The target is a cysteine proteinase inhibitor from Pentapetalae.

Target sequence (residues cited without a prefix): MAAIVGGIHESQGSENSLEIEDLARFAVQEHNTKENAVLEFVRVVKTKQQVVSGTVYYLTIEATDGGQKKLFEAKVWVKPWLNFKEVQEFKPVADV

Starting antibody Fv (heavy chain H: and light chain L:, each numbered sequentially): VH: QVQLVQSGAEVKKPGASVKVSCKASGYTSIFYIYNWVRQAPGQGLEWMGWIDRNNGSTNYAQKVQGRVTMTADTSTSTAYMDLRSLRSDDTAVYYCARWALVDYDPGEIVWGQGTTVTVSS VL: DIVMTQTPLSLSVTPGQPASISCKSSQSLLFKKGITALYWYLQKPGQPPQLLIYKASNRASGVPDRFSGSGSGTDFTLKISRVEAEDVGIYYCMQTLEPPFTFGQGTKVEIK

All structures and binding outcomes described here come from computation, and none has been measured.

## Variant 1: L:F31L

Under L:F31L, predicted affinity for the target goes down. In CDR-L1, L:F31 lies against W77, K79, L82 and F84, whereas the leucine variant cannot be placed reliably on the target. Leucine is still hydrophobic, so this patch probably needs the broad face of an aromatic ring. The starting design remains the running best.

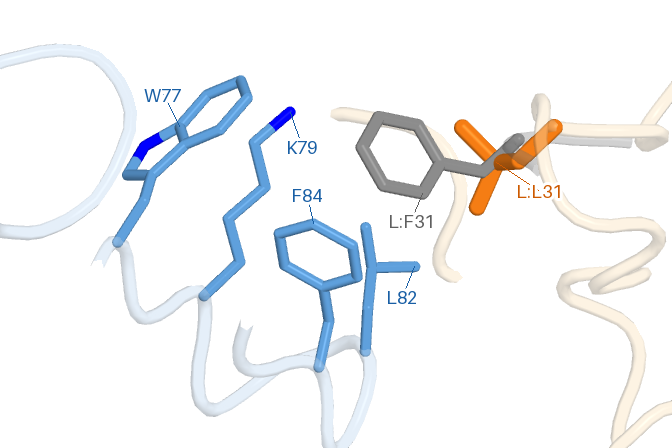
L:F31L beside W77, K79, L82 and F84, with the old side chain gray, the new one orange and target residues blue. Dashes in these pictures mark polar contacts in a single prediction; the description keeps to bonds found in a majority of the models.

## Variant 2: H:I33D/H:N54S

Following H:I33D/H:N54S, modeled binding is reduced. Beforehand, H:I33 in CDR-H1 rests on P80, and H:N54 in CDR-H2 hydrogen-bonds to Q49 and Y57. Afterward, no dependable pose emerges. A charge beside proline could be costly, and serine may be too short to reach both partners, but the two effects cannot be separated.

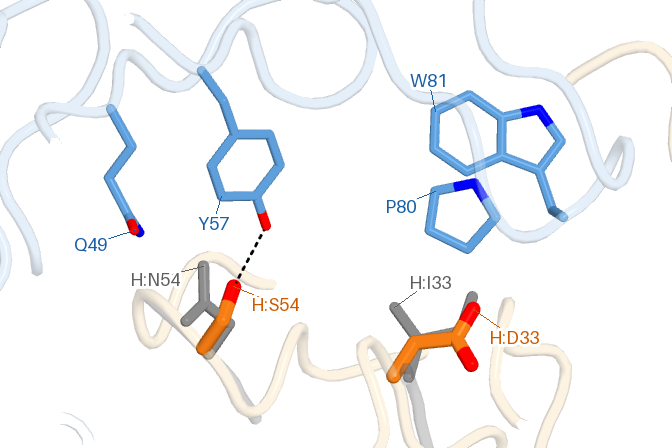
H:I33D/H:N54S with Q49, Y57, P80 and W81.

## Variant 3: L:F31M/L:K32I

Modeling suggests that, upon L:F31M/L:K32I, the binder loses affinity. The pair removes both the aromatic ring and a lysine that touches F84 and forms a salt bridge with E86, leaving the binding geometry uncertain. The result fits a need for the ring, although the lysine mutation may contribute.

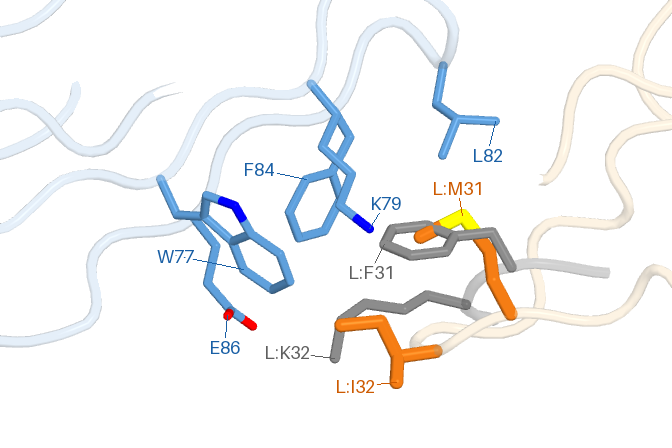
L:F31M/L:K32I with W77, K79, L82, F84 and E86.

## Variant 4: H:Y27R/L:F101L

With H:Y27R/L:F101L, predicted affinity is maintained. H:Y27 leans on helix residues L18 and E19 and hydrogen-bonds to the latter; arginine instead forms a salt bridge with E19. In CDR-L3, leucine gives up the contact of L:F101 with W81, while elsewhere L:K55 gains a hydrogen bond to the N83 backbone. Gains and losses may cancel, and neither mutation is kept.

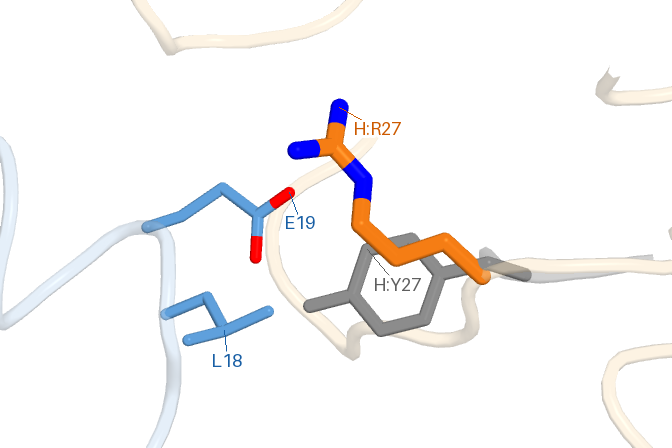
H:Y27R beside L18 and E19.

## Variant 5: H:F31Y/L:Y39A

Under H:F31Y/L:Y39A, computed affinity holds steady. H:F31 sits among E19, I20, L23 and Y57, but tyrosine only grazes E19, and neighboring H:I30 leaves I20. Alanine removes the faint contact of L:Y39 with W81. The contacts do not explain why so much lost packing is tolerated. The running best is unchanged.

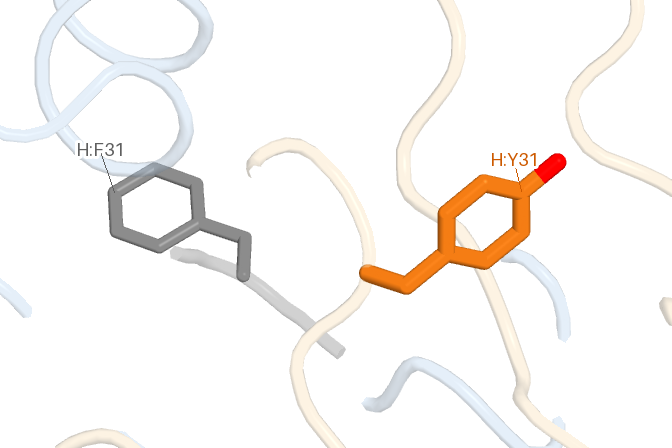
H:F31Y, with the old binder overlaid on the new pose and no target residue near enough to draw.

## Variant 6: H:D103I

Following H:D103I, predicted binding is enhanced. The aspartate in CDR-H3 holds a negative charge close to the target's D22. Isoleucine instead nestles against D22, L23, F26 and K85, and its backbone hydrogen-bonds to K85. H:L101 also reaches N83, and L:K55 bonds to the L82 backbone. Relief of charge repulsion and better nonpolar packing probably act together. This variant becomes the running best.

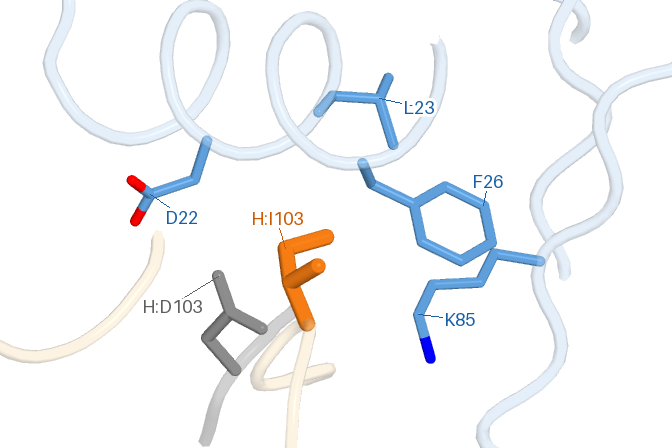
H:D103I among D22, L23, F26 and K85.

## Variant 7: H:W99M/H:D105G

Modeling suggests that, upon H:W99M/H:D105G, the binder gains a great deal of affinity. Methionine keeps the contact that H:W99 makes with W81. Where H:D105 only brushes N83, glycine forms a backbone hydrogen bond to it, although H:S57 loses touch with V51. A slimmer side chain and a more permissive backbone may help CDR-H3 settle against the target loop. Neither mutation can be credited alone, and both are carried forward.

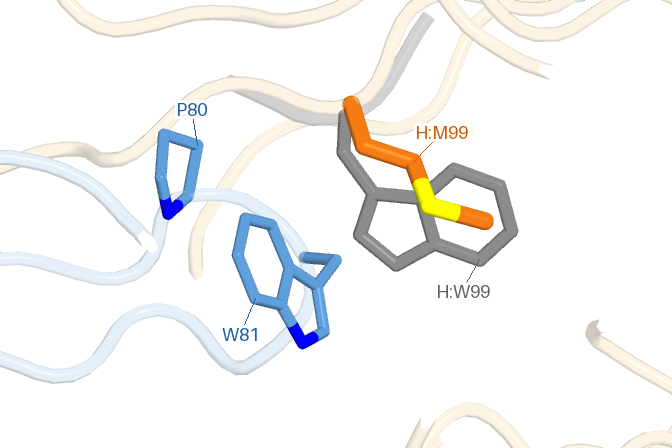
H:W99M beside P80 and W81.

## Variant 8: L:K32S

With L:K32S, expected affinity is about the same. The salt bridge from L:K32 to E86 disappears, and serine scarcely reaches F84. This ion pair seems to add little, perhaps because pairing the charges only just repays their loss of water. The running best keeps its lysine.

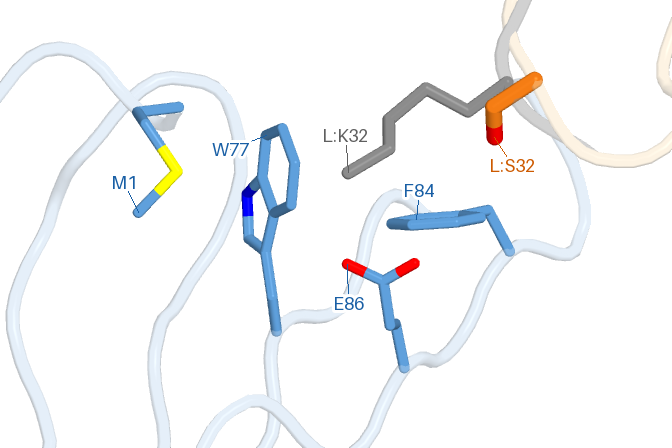
L:K32S with M1, W77, F84 and E86.

## Variant 9: H:A100K/H:P106E

Under H:A100K/H:P106E, predicted affinity stays level. Both CDR-H3 positions remain marginal, the first near P80 and N83 and the second near N83. Elsewhere, H:S29 hydrogen-bonds to E19, H:I33 meets P80 and H:R53 pairs with E15. These gains may be offset by lost contacts from H:F31 to I20, H:L101 to K85 and L:K55 to L82. The pair is not retained.

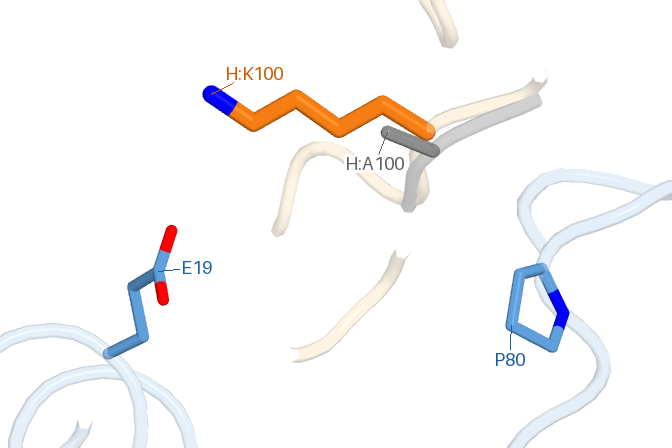
H:A100K with E19 and P80.

## Variant 10: L:K32S/L:F101P

Following L:K32S/L:F101P, computed binding is weaker. Serine again forfeits the E86 salt bridge, and proline loses the packing of L:F101 against W81. Because L:K32S alone is neutral, suspicion falls on the proline. Leucine loses the same contact in variant 4 without a net penalty, so proline may also distort CDR-L3. The running best stands.

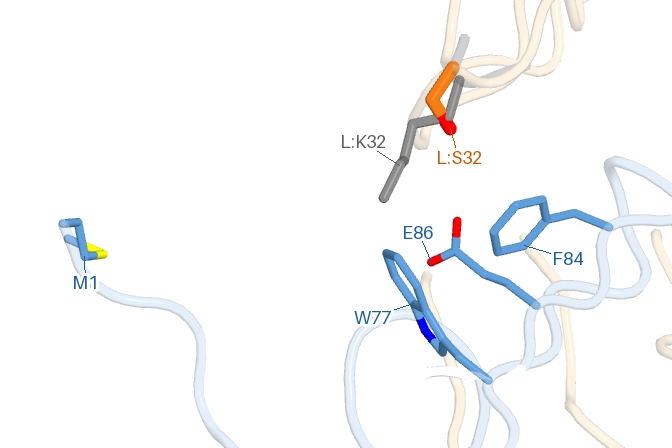
L:K32S, one mutation of the pair, with M1, W77, F84 and E86.

## Variant 11: H:Y104N

Modeling suggests that, upon H:Y104N, the binder retains its affinity. H:Y104 hydrogen-bonds to the backbone of helix residue F26, while the shorter asparagine finds no lasting partner. That bond appears dispensable, but the mutation offers no advantage and is set aside.

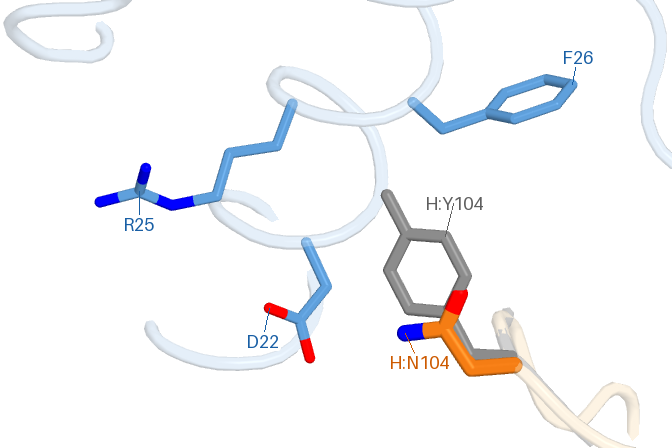
H:Y104N near D22, R25 and F26.

## Variant 12: H:A100H

With H:A100H, predicted affinity worsens. Histidine, like alanine, merely skims P80 and N83, and H:S29 and H:I33 even gain contacts with E19 and P80, respectively. The contacts leave the loss unexplained. Size alone is an unlikely cause, since lysine is tolerated here in variant 9. Alanine stays.

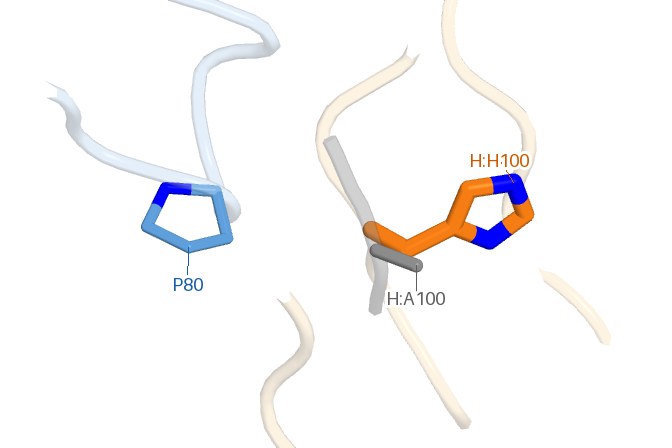
H:A100H beside P80.

## Variant 13: H:I103L/L:T96S

Under H:I103L/L:T96S, modeled affinity holds steady. Leucine reproduces the packing of H:I103 against D22, L23 and K85, along with its backbone bond to K85, suggesting that either aliphatic shape fits. Serine keeps the bond from its own backbone to W81 but loses the one from the L:T96 side chain. The H:Y104 bond to F26 also lapses. Neither mutation is adopted.

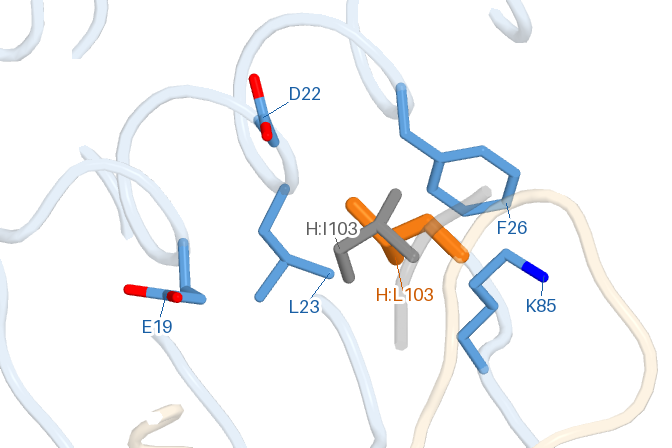
H:I103L among E19, D22, L23, F26 and K85.

## Variant 14: H:Y32A/H:N54D

Following H:Y32A/H:N54D, predicted binding is enhanced. Direct contacts change little: alanine is as peripheral to P80 as H:Y32, and aspartate preserves the hydrogen bonds of H:N54 to Q49 and Y57. Nearby, however, H:N55 gains a hydrogen bond to Q49 and H:S57 returns to V51. CDR-H2 may sit better on the target's strands, through either mutation or both. The pair joins the running best.

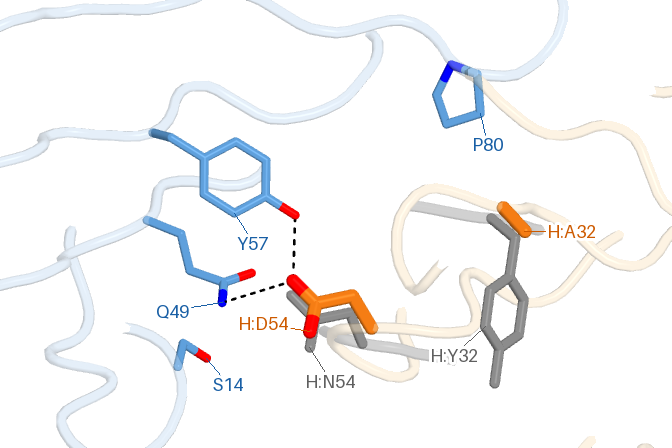
H:Y32A/H:N54D with S14, Q49, Y57 and P80.

## Variant 15: H:I33L/H:L101F

Modeling suggests that, upon H:I33L/H:L101F, the binder loses affinity. H:I33 now rests on W81, and leucine adds P80. Phenylalanine keeps the contacts of H:L101 with V78, N83 and K85 and extends to L23 and P80. Broader contact need not mean a better fit; crowding is possible, though the contacts reveal no cause. Both mutations are dropped.

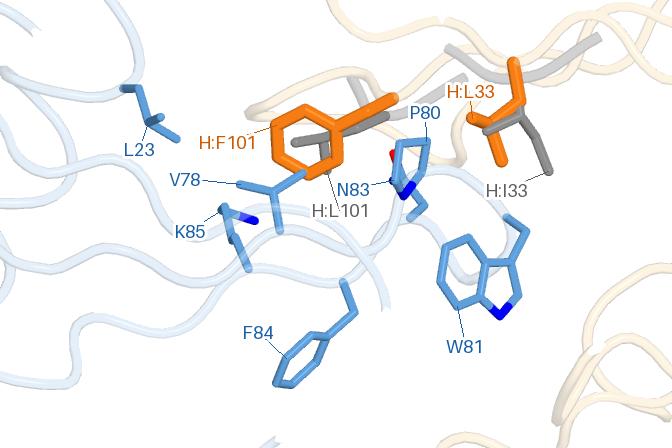
H:I33L/H:L101F with L23, V78, P80, W81, N83, F84 and K85.

## Variant 16: H:G56M/H:V102N

With H:G56M/H:V102N, computed affinity is maintained. Neither H:G56 nor its replacement engages the target consistently. H:V102 bonds to N83 through its backbone, as does asparagine, which may explain why the side chain can change. H:D54 loses its bond to Q49 without evident cost, and the running best is unchanged.

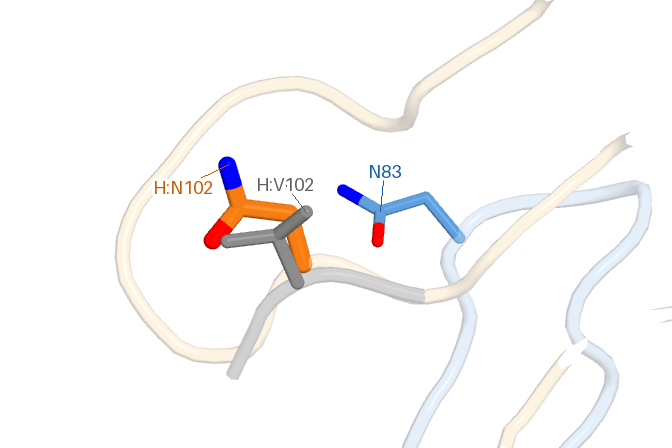
H:V102N beside N83.

## Variant 17: H:I33L/H:N55D

Under H:I33L/H:N55D, predicted affinity goes down. Leucine again touches P80 and W81. Aspartate stays against V51 but loses the hydrogen bonds of H:N55 to Q49 and T55, plausibly because it lacks the amide donor. H:L101 also shifts from K85 to F84, and L:Y39 loses a bond to the W81 backbone. Since H:I33L also appears in variant 15, it may share the blame. Neither mutation is kept.

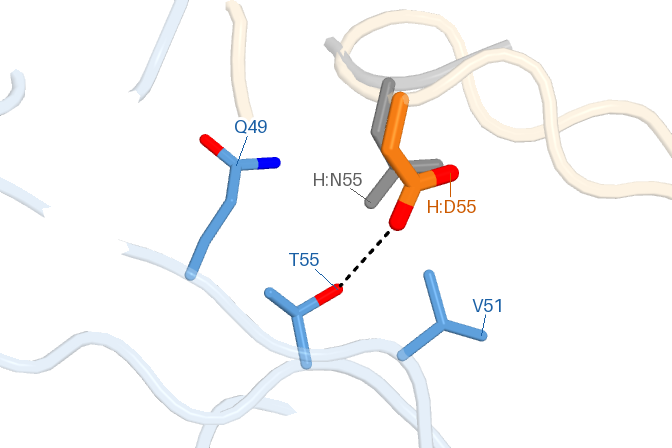
H:N55D with Q49, V51 and T55.

## Variant 18: H:W50F/H:G56V

Following H:W50F/H:G56V, modeled binding is essentially unaltered. Phenylalanine lies against W81 as H:W50 does, so a smaller ring seems sufficient, and valine, like glycine, makes no persistent contact. H:F31 gains V78, while H:D54 and H:N55 both release Q49. The pair is not carried forward.

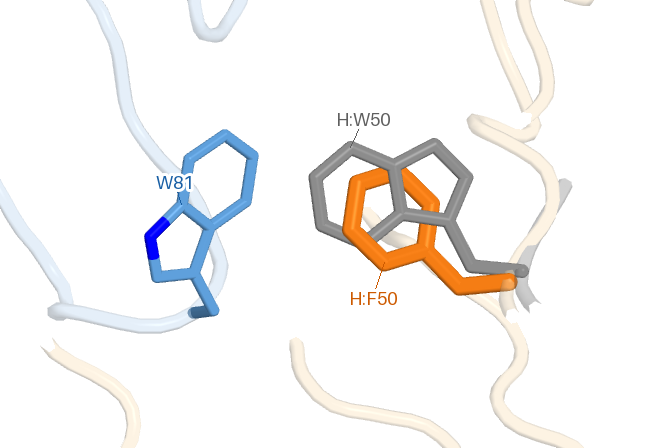
H:W50F beside W81.

## The resulting design

Variant 14 ranks best overall, carrying H:Y32A/H:N54D/H:W99M/H:D103I/H:D105G. Its predicted binding is far better than that of the starting design, and its interface is modeled with moderate confidence.

Final sequence: VH: QVQLVQSGAEVKKPGASVKVSCKASGYTSIFAIYNWVRQAPGQGLEWMGWIDRDNGSTNYAQKVQGRVTMTADTSTSTAYMDLRSLRSDDTAVYYCARMALVIYGPGEIVWGQGTTVTVSS VL: DIVMTQTPLSLSVTPGQPASISCKSSQSLLFKKGITALYWYLQKPGQPPQLLIYKASNRASGVPDRFSGSGSGTDFTLKISRVEAEDVGIYYCMQTLEPPFTFGQGTKVEIK

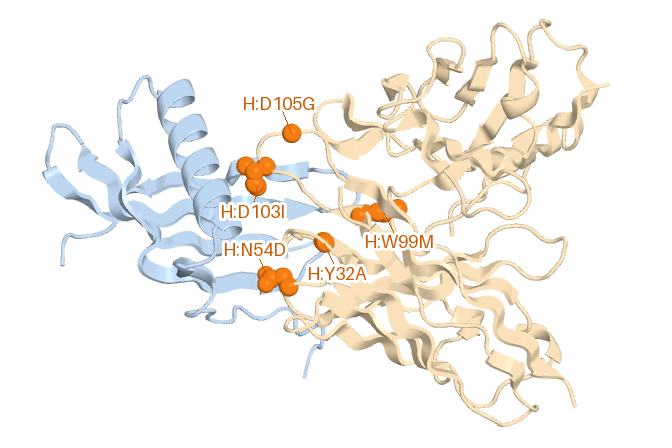
The final complex, with the target pale blue, the binder pale orange and side chains that differ from the start as orange spheres.

## What the target asks of a binder

The predictions favor hydrophobic cover around the target loop from P80 to N83 and its flanking strands. An aromatic ring at L:F31 serves the W77, K79, L82 and F84 patch, while H:I33, H:W50, H:M99 and L:F101 surround W81. Beside D22 and L23, they favor isoleucine or leucine at H:103 over an acid. The rest of CDR-H3 does best with H:M99 and H:G105 together, with backbone hydrogen bonds reaching N83.

On the strands bearing Q49, T55 and Y57, the favored partners are polar: H:D54, introduced together with H:A32, and an amide at H:N55. H:G56, H:V102, H:Y104 and L:K32 appear tolerant of the replacements tried.

The predictions argue against leucine at L:31, histidine at H:100 and probably proline at L:101. Replacing H:I33, enlarging H:L101 or making H:N55 acidic also warrants caution, although that evidence comes only from paired mutations.